# Recognition of a DUF192 protein by a nanobody

The target was a DUF192 domain-containing protein from the Parcubacteria group. Its binding site spanned a β-strand, the neighbouring loops and part of a helix, and mixed aromatic side chains with charged groups and accessible backbone.

Target sequence: MPIPSLIGQDQEREIRSIDISGRIVQVEIADTPAEREKGLSGREGLAPGEGMLFVFPEDGVYSFWMKDMRFAIDILWISREGVIVDVRENVSPESYPAAFTPRGEARYAVELPAGYAEEYSVRPGDAVRL

Starting nanobody (VHH) sequence: DVQLVESGGGLVQPGGSLRLSCAASGRTFRLYSMGWFRQAPGKAREFVVAIPANSSDDDAVSLEGRFTISRDNAKNTVYLQINSLRPEDTAVYYCASVLHPKVVDLRNPKEYDYWGQGTLVTVSS

Structure prediction before any mutation:
């Protein structure tokens, strides 16, 4: 197995599978302040079954903005127990600088292709297994 | 740079109400999230209420219903209304702000870049 080169390599985010309401999604992990600030900004879109998982260092009420986003998303906020506490559907890049604030504390958030929550009936109270 | 100046503190009786003001200097006030924190002697700084950038009062996050926040973008000012005051509300109240990031925990004082010098609220016992 070749050792990966560090020259010219951006900070690559970890990829993992998570289970949202019984359905597997492949997510990039945003776990550092820089990764969370970048998020999906500048990206052209998400493939079906892909998303981004935001991992926060502590429970909080995490407001999001669509800063530098190019496509619409759904946002899920998830408690440290793995329960969805709030859902915002079809959040548009044109909404910037409007804020999206969850109704409860979260430890994680997931950004998904717009329409995901409606298509798969993802609702507050549903389980997420990380 | 942003400067924040609180006013409206003072001595009040239990059960009363008080309105604090925080005047902000600088451009693009509406792009700043604003929060109120308080610190009683010997205690850690505690979250009271916050309002996200470019938002209505409906998007505010509050410690409890006795505390409400509003903003007047034309005057670069945010207000904290404290109702049903109790002796336990005695503290120095601080206004804080942060320029609109991709994601922020509005309850976490470490998220805020700019702070006022505080205004003392004393509730008689």

Residues are numbered sequentially along each chain, not by an antibody scheme. All structures and effects on binding described here were predicted by computation, and none was measured at the bench.

At the start, the nanobody's CDR3 loop ran along the target strand from Gly60 to Phe64, while CDR1 and CDR2 met the target around Trp65 and Pro97. Each mutant was made from, and compared with, the best design so far, called the reference. Only beneficial mutants were carried forward.

## The target strand and Trp65

The first mutant combined Arg30→Tyr in CDR1, Pro52→Gln in CDR2 and Pro101→Phe in CDR3, and was predicted to be strongly deleterious. Both prolines had rested against target Trp65, with Pro52 also touching Ala99, whereas Arg30 had no lasting contact. The mutant could not be placed reliably on the target. Losing two rigid residues may have loosened the loops, but no single replacement could be blamed.

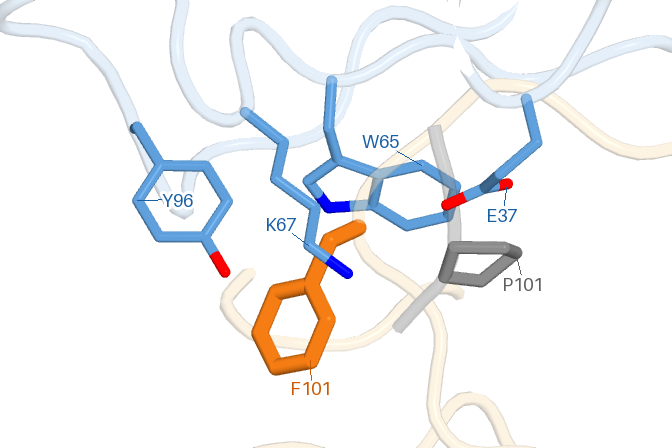
Pro101→Phe, laid onto the earlier design's pose near target Glu37, Trp65, Lys67 and Tyr96, with the old side chain gray, the new one orange and target residues blue. In every panel, a dashed line is a polar contact in that particular model; only those that persist from model to model count as bonds in the text.

Lys102→Ser, Val103→Ala and Arg107→Ser, all in CDR3, were together predicted to be highly deleterious. Lys102 and Arg107 had formed salt bridges with target Glu111 and Glu105, respectively, and Val103 had nestled among target Arg36, Phe56, Tyr62 and Phe64. No dependable complex emerged, plausibly because the shorter side chains gave up complementary charge and nonpolar surface at once.

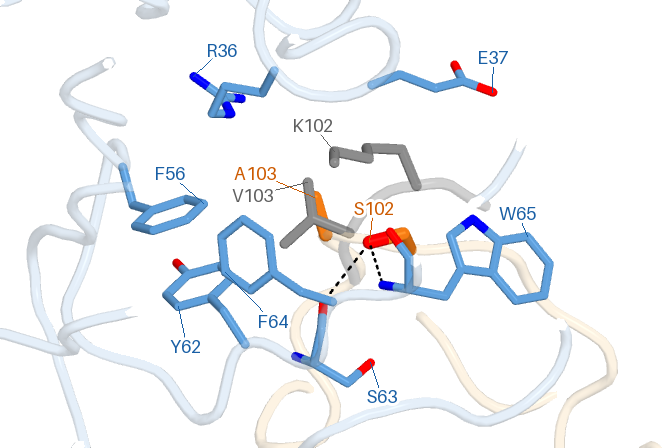
Lys102→Ser and Val103→Ala beside target Arg36, Glu37, Phe56, Tyr62 and Phe64.

Asp105→Asn in CDR3 was predicted to be beneficial, and this mutant became the reference. Like the aspartate, the asparagine lay against target Gly60 and Tyr62 and hydrogen-bonded to the backbone of target Val61, but it added a hydrogen bond to target Glu58. An amide can donate to a carboxylate that an aspartate would repel, which probably explained the gain. Elsewhere, binder Leu31 gained contact with target Trp65 and binder His100 with target Ser63, while some other packing lapsed.

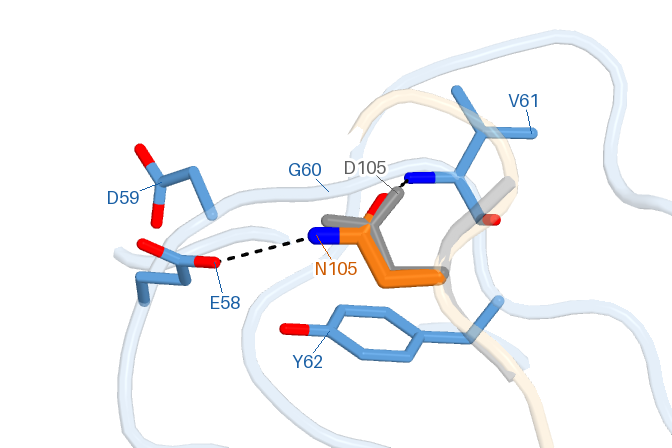
Asp105→Asn beside target Glu58, Gly60, Val61 and Tyr62.

## CDR1, CDR2 and the target loop from Tyr96 to Thr101

A CDR2 mutant carrying Asn54→Ser, Asp57→Ser and Asp59→Glu was predicted to be strongly beneficial, and all three replacements were kept. Binder Asp59 had only grazed target Arg88 and Thr101. Glu59 formed a salt bridge with the arginine and backbone-mediated hydrogen bonds with the threonine. Ser54 preserved the contact with target Pro97, and position 57 had no steady partner before or after. The contacts pointed to Glu59, although its share was not isolated.

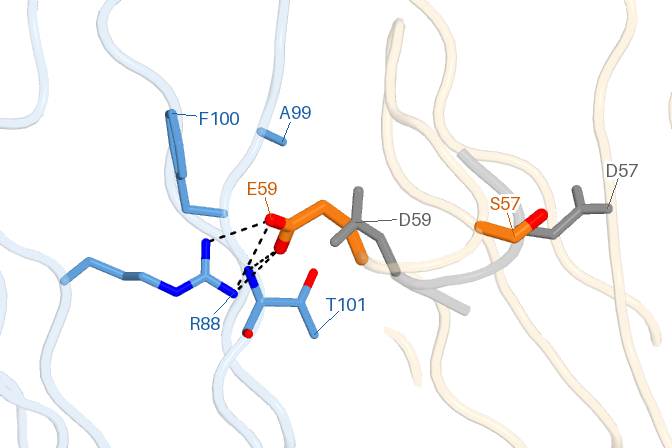
Asp59→Glu and Asp57→Ser with target Arg88, Ala99, Phe100 and Thr101.

Pairing Leu31→Glu in CDR1 with Pro101→Gly in CDR3 was predicted to be beneficial, and gave a new reference. Leu31 had lain against target Trp65 and Pro97. The glutamate stayed on Trp65 and exchanged the proline contact for a hydrogen bond to target Tyr96. Gly101 retained its predecessor's backbone hydrogen bond to Trp65, and its flexibility may have let CDR3 settle, since binder Lys102 now touched target Arg36 and binder Leu106 reached target Thr101. Either replacement, or both, could have supplied the benefit.

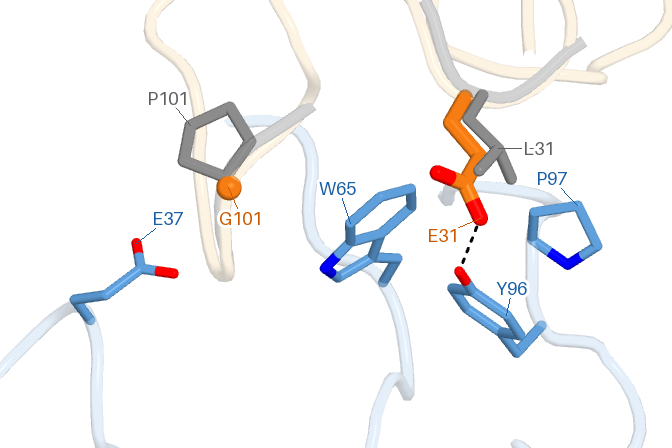
Leu31→Glu and Pro101→Gly near target Glu37, Trp65, Tyr96 and Pro97.

On its own, Glu59→Tyr in CDR2 was predicted to be severely deleterious. The ring leaned on target Phe100 and the residue's backbone still bonded to Thr101, but the salt bridge with target Arg88 and the bond to the Thr101 backbone disappeared. Aromatic packing was apparently a poor substitute for these polar interactions.

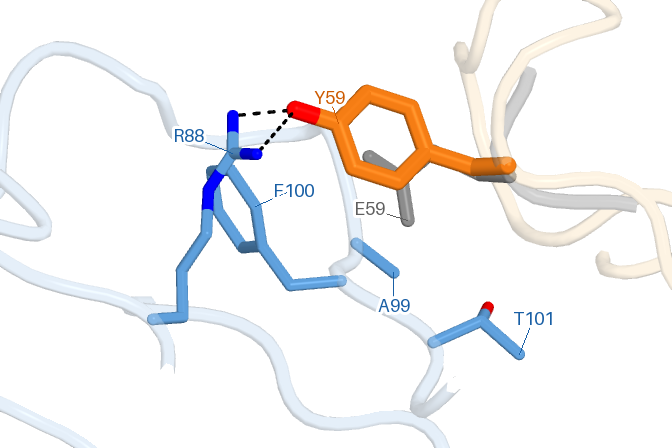
Glu59→Tyr beside target Arg88, Phe100 and Thr101.

## The aromatic surfaces and their borders

For His100→Arg in CDR3, the predicted effect was strongly deleterious. The histidine had fitted against target Phe64, Trp65 and Ala99 while hydrogen-bonding to the Ser63 backbone. Arginine kept only the Trp65 and Ala99 contacts, and binder Glu31 lost its hold on target Trp65 and Tyr96. The long, charged side chain seemed to disturb a region that suited a compact ring.

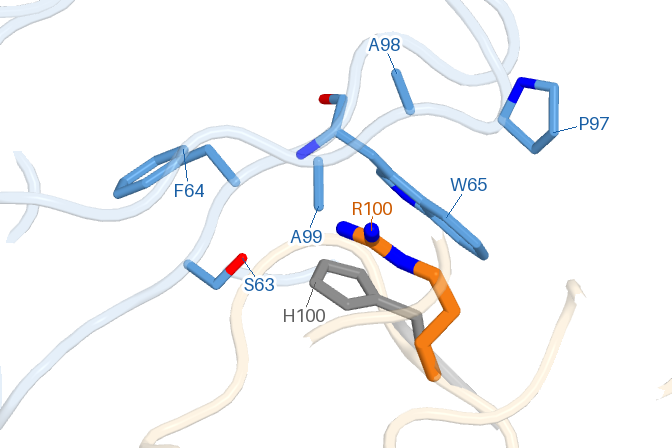
His100→Arg among target Ser63, Phe64, Trp65 and Ala99.

Glu31→Trp in CDR1 and Arg107→Tyr in CDR3 were jointly predicted to be highly deleterious. Trp31 covered target Tyr96 and Pro97 but lacked the glutamate's hydrogen bond and its Trp65 contact. Tyr107 touched target Val61, as the arginine had, and also Glu105, while binder Leu106 parted from target Thr101. Removing a positive charge near Glu105 may have contributed, although the reference showed no salt bridge there.

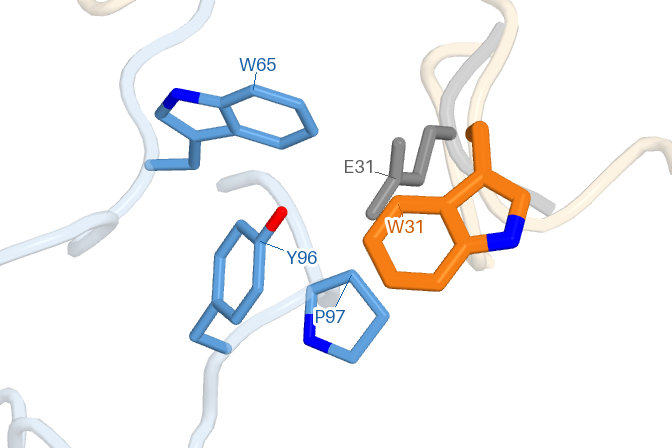
Glu31→Trp near target Trp65, Tyr96 and Pro97.

The mutant with Glu59→Leu in CDR2 and Val103→Met in CDR3 was predicted to be severely deleterious. Its binding geometry was too uncertain to interpret. Leucine could not reproduce the salt bridge with target Arg88, and methionine may have fitted poorly where valine had met target Phe56, Tyr62 and Phe64, but the two effects were not separable.

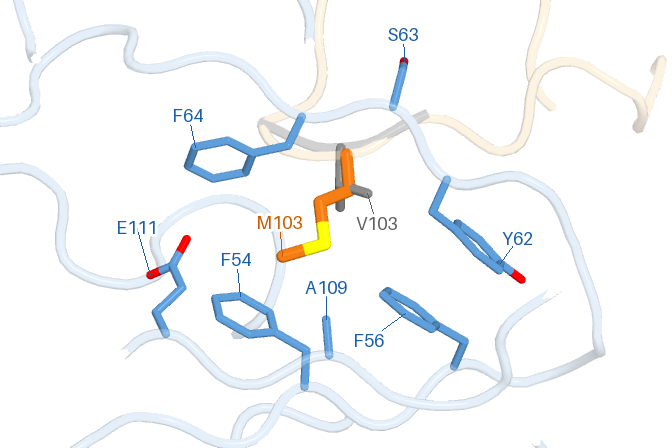
Val103→Met among target Phe54, Phe56, Tyr62 and Phe64.

Ser54→Trp and Ser55→Tyr in CDR2, with Leu106→Thr in CDR3, were predicted to be strongly deleterious. Ser54 had touched target Pro97, and Ser55 had bonded to the backbone of target Ala99. Leu106 had paired its backbone with target Val61 while resting on Ser63 and Thr101. With no trustworthy model of the complex, crowding by the new rings and loss of leucine packing remained conjectures.

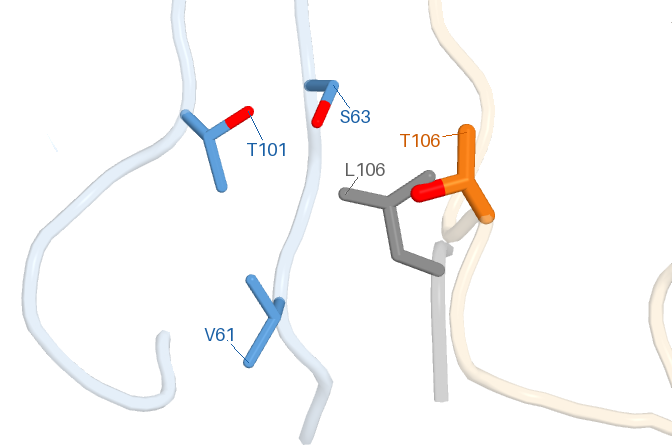
Leu106→Thr beside target Val61, Ser63 and Thr101.

Made alone, Glu31→Trp was predicted to be deleterious. This time the indole contacted target Trp65, Tyr96 and Pro97 and hydrogen-bonded to Tyr96, so its own contacts did not explain the result. The cost may have arisen elsewhere, as binder Ala53 lost its backbone pairing with target Ala99 and binder Lys102 left target Arg36. The penalty was milder than that of the earlier double mutant, suggesting that Arg107→Tyr had added harm.

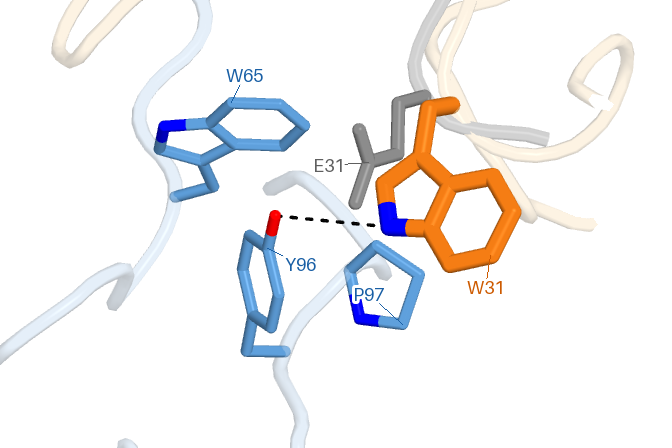
The single replacement Glu31→Trp with target Trp65, Tyr96 and Pro97.

Combining Ser55→Arg in CDR2 with Val103→Pro in CDR3 was predicted to be highly deleterious. Arg55 kept the bond to the target Ala99 backbone and touched Phe100, but it brought a positive charge close to target Arg88, and binder Glu59 lost its hydrogen bonds with target Thr101. Pro103 remained against target Phe56 and Phe64, trading Tyr62 for Arg36 and Phe54. Charge repulsion and a constrained CDR3 backbone were both plausible causes.

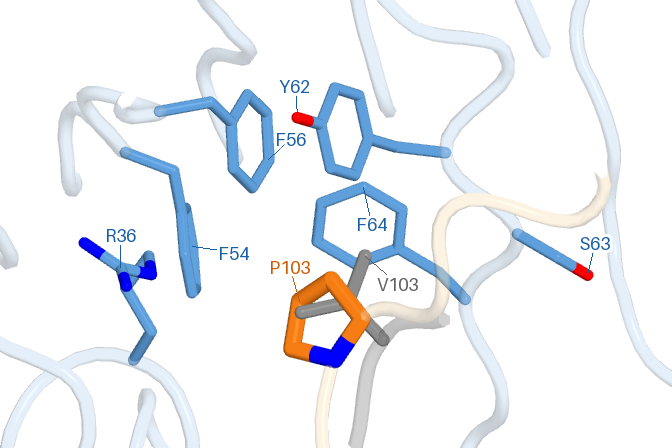
Val103→Pro among target Arg36, Phe54, Phe56, Tyr62 and Phe64.

## Around target Arg88 and Glu58

Glu31→Leu, Glu59→Asp and Gly101→Pro restored a starting residue in each CDR, and were predicted to be strongly deleterious. Leu31 touched target Pro97 in place of Trp65 and Tyr96, and Asp59 merely brushed target Thr101, without a salt bridge. Pro101 kept the backbone bond to target Trp65, but binder Pro52 and Ala53 lost their contacts with target Ala99. The result agreed with the earlier gains without apportioning them.

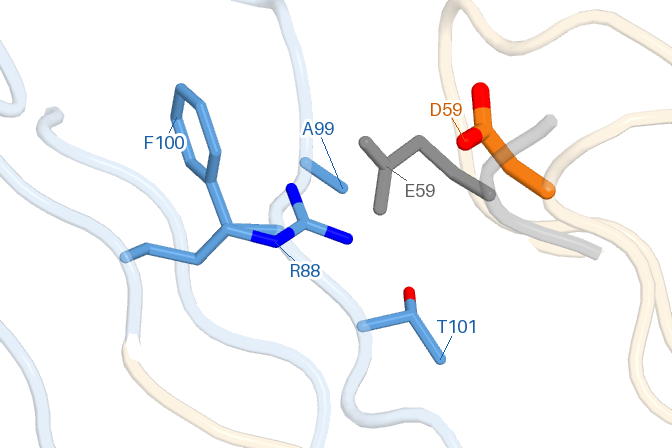
Glu59→Asp beside target Arg88, Ala99, Phe100 and Thr101.

For Ser54→Tyr in CDR2 with His100→Tyr and Asn105→Trp in CDR3, the prediction was a severely deleterious effect. No convincing bound arrangement was found. Each replacement enlarged a residue already touching the target, and the set probably sacrificed the hydrogen bonds from His100 to target Ser63 and from Asn105 to target Glu58 and Val61.

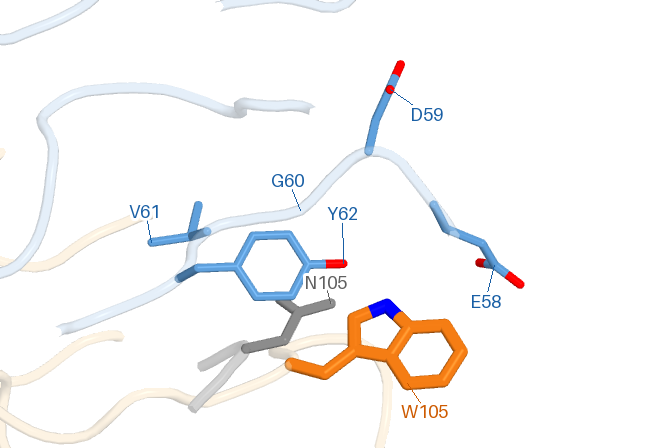
Asn105→Trp beside target Glu58, Gly60, Val61 and Tyr62.

Glu59→Asp in CDR2 together with Asn108→Asp in CDR3 was predicted to be deleterious. Here Asp59 did maintain the salt bridge with target Arg88 and the bonds with Thr101, so the shorter acid could reach in some settings. Asp108 put a negative charge beside target Glu58, where the asparagine had made a hydrogen bond, and binder Asn105 lost its own bond to that glutamate. Repulsion at Glu58 was the likelier cause, though it was not tested alone.

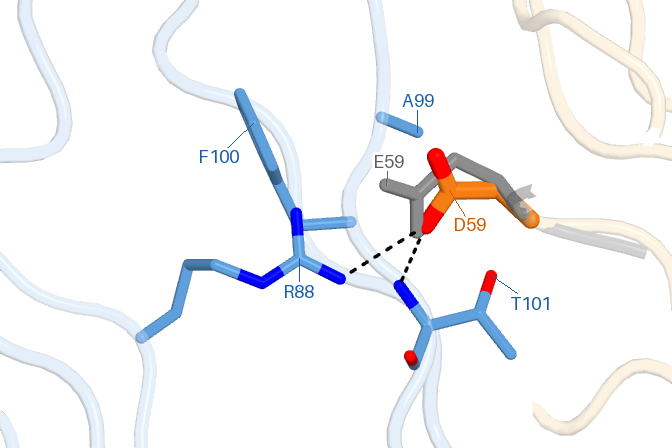
Glu59→Asp with target Arg88, Phe100 and Thr101.

## The interface as a whole

The best design was the reference established by the fifth mutant. It carried Leu31→Glu, Asn54→Ser, Asp57→Ser, Asp59→Glu, Pro101→Gly and Asp105→Asn, a set predicted to be strongly beneficial relative to the start.

Final nanobody sequence: DVQLVESGGGLVQPGGSLRLSCAASGRTFREYSMGWFRQAPGKAREFVVAIPASSSSDEAVSLEGRFTISRDNAKNTVYLQINSLRPEDTAVYYCASVLHGKVVNLRNPKEYDYWGQGTLVTVSS

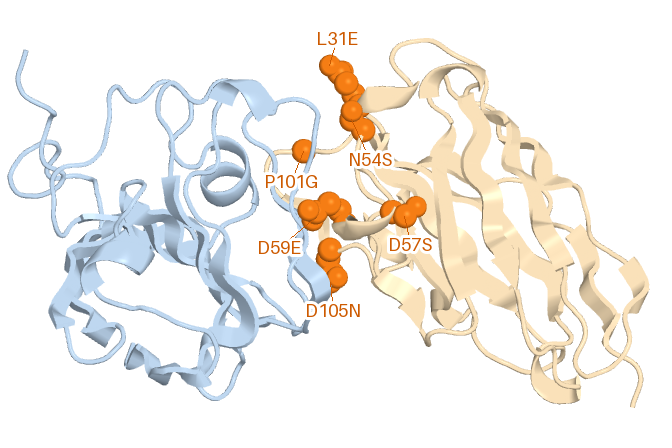
The final complex, with the target pale blue, the nanobody pale orange and the side chains that differ from the start as orange spheres.

The predictions favoured a CDR3 whose backbone paired with target Trp65, Ser63 and Val61 through binder positions 102, 104 and 106. Along it, the preferred design held a compact histidine at 100, a lysine at 102 for target Glu111, a small branched hydrophobe at 103 for the aromatic cluster, and neutral amides at 105 and 108 for target Glu58. Outside CDR3, the predictions favoured glutamate at 59 opposite target Arg88, glutamate at 31 beside target Trp65 and Tyr96, and small residues at 54 and 55. Single replacements supported the choices at 31, 59, 100 and 105, while the rest were inferred from contacts and combined mutants.

The predictions disfavoured mutants that placed a negative charge near target Glu58 or a positive one near Arg88, stripped away salt bridges, or put bulky aromatic rings where polar side chains already had partners.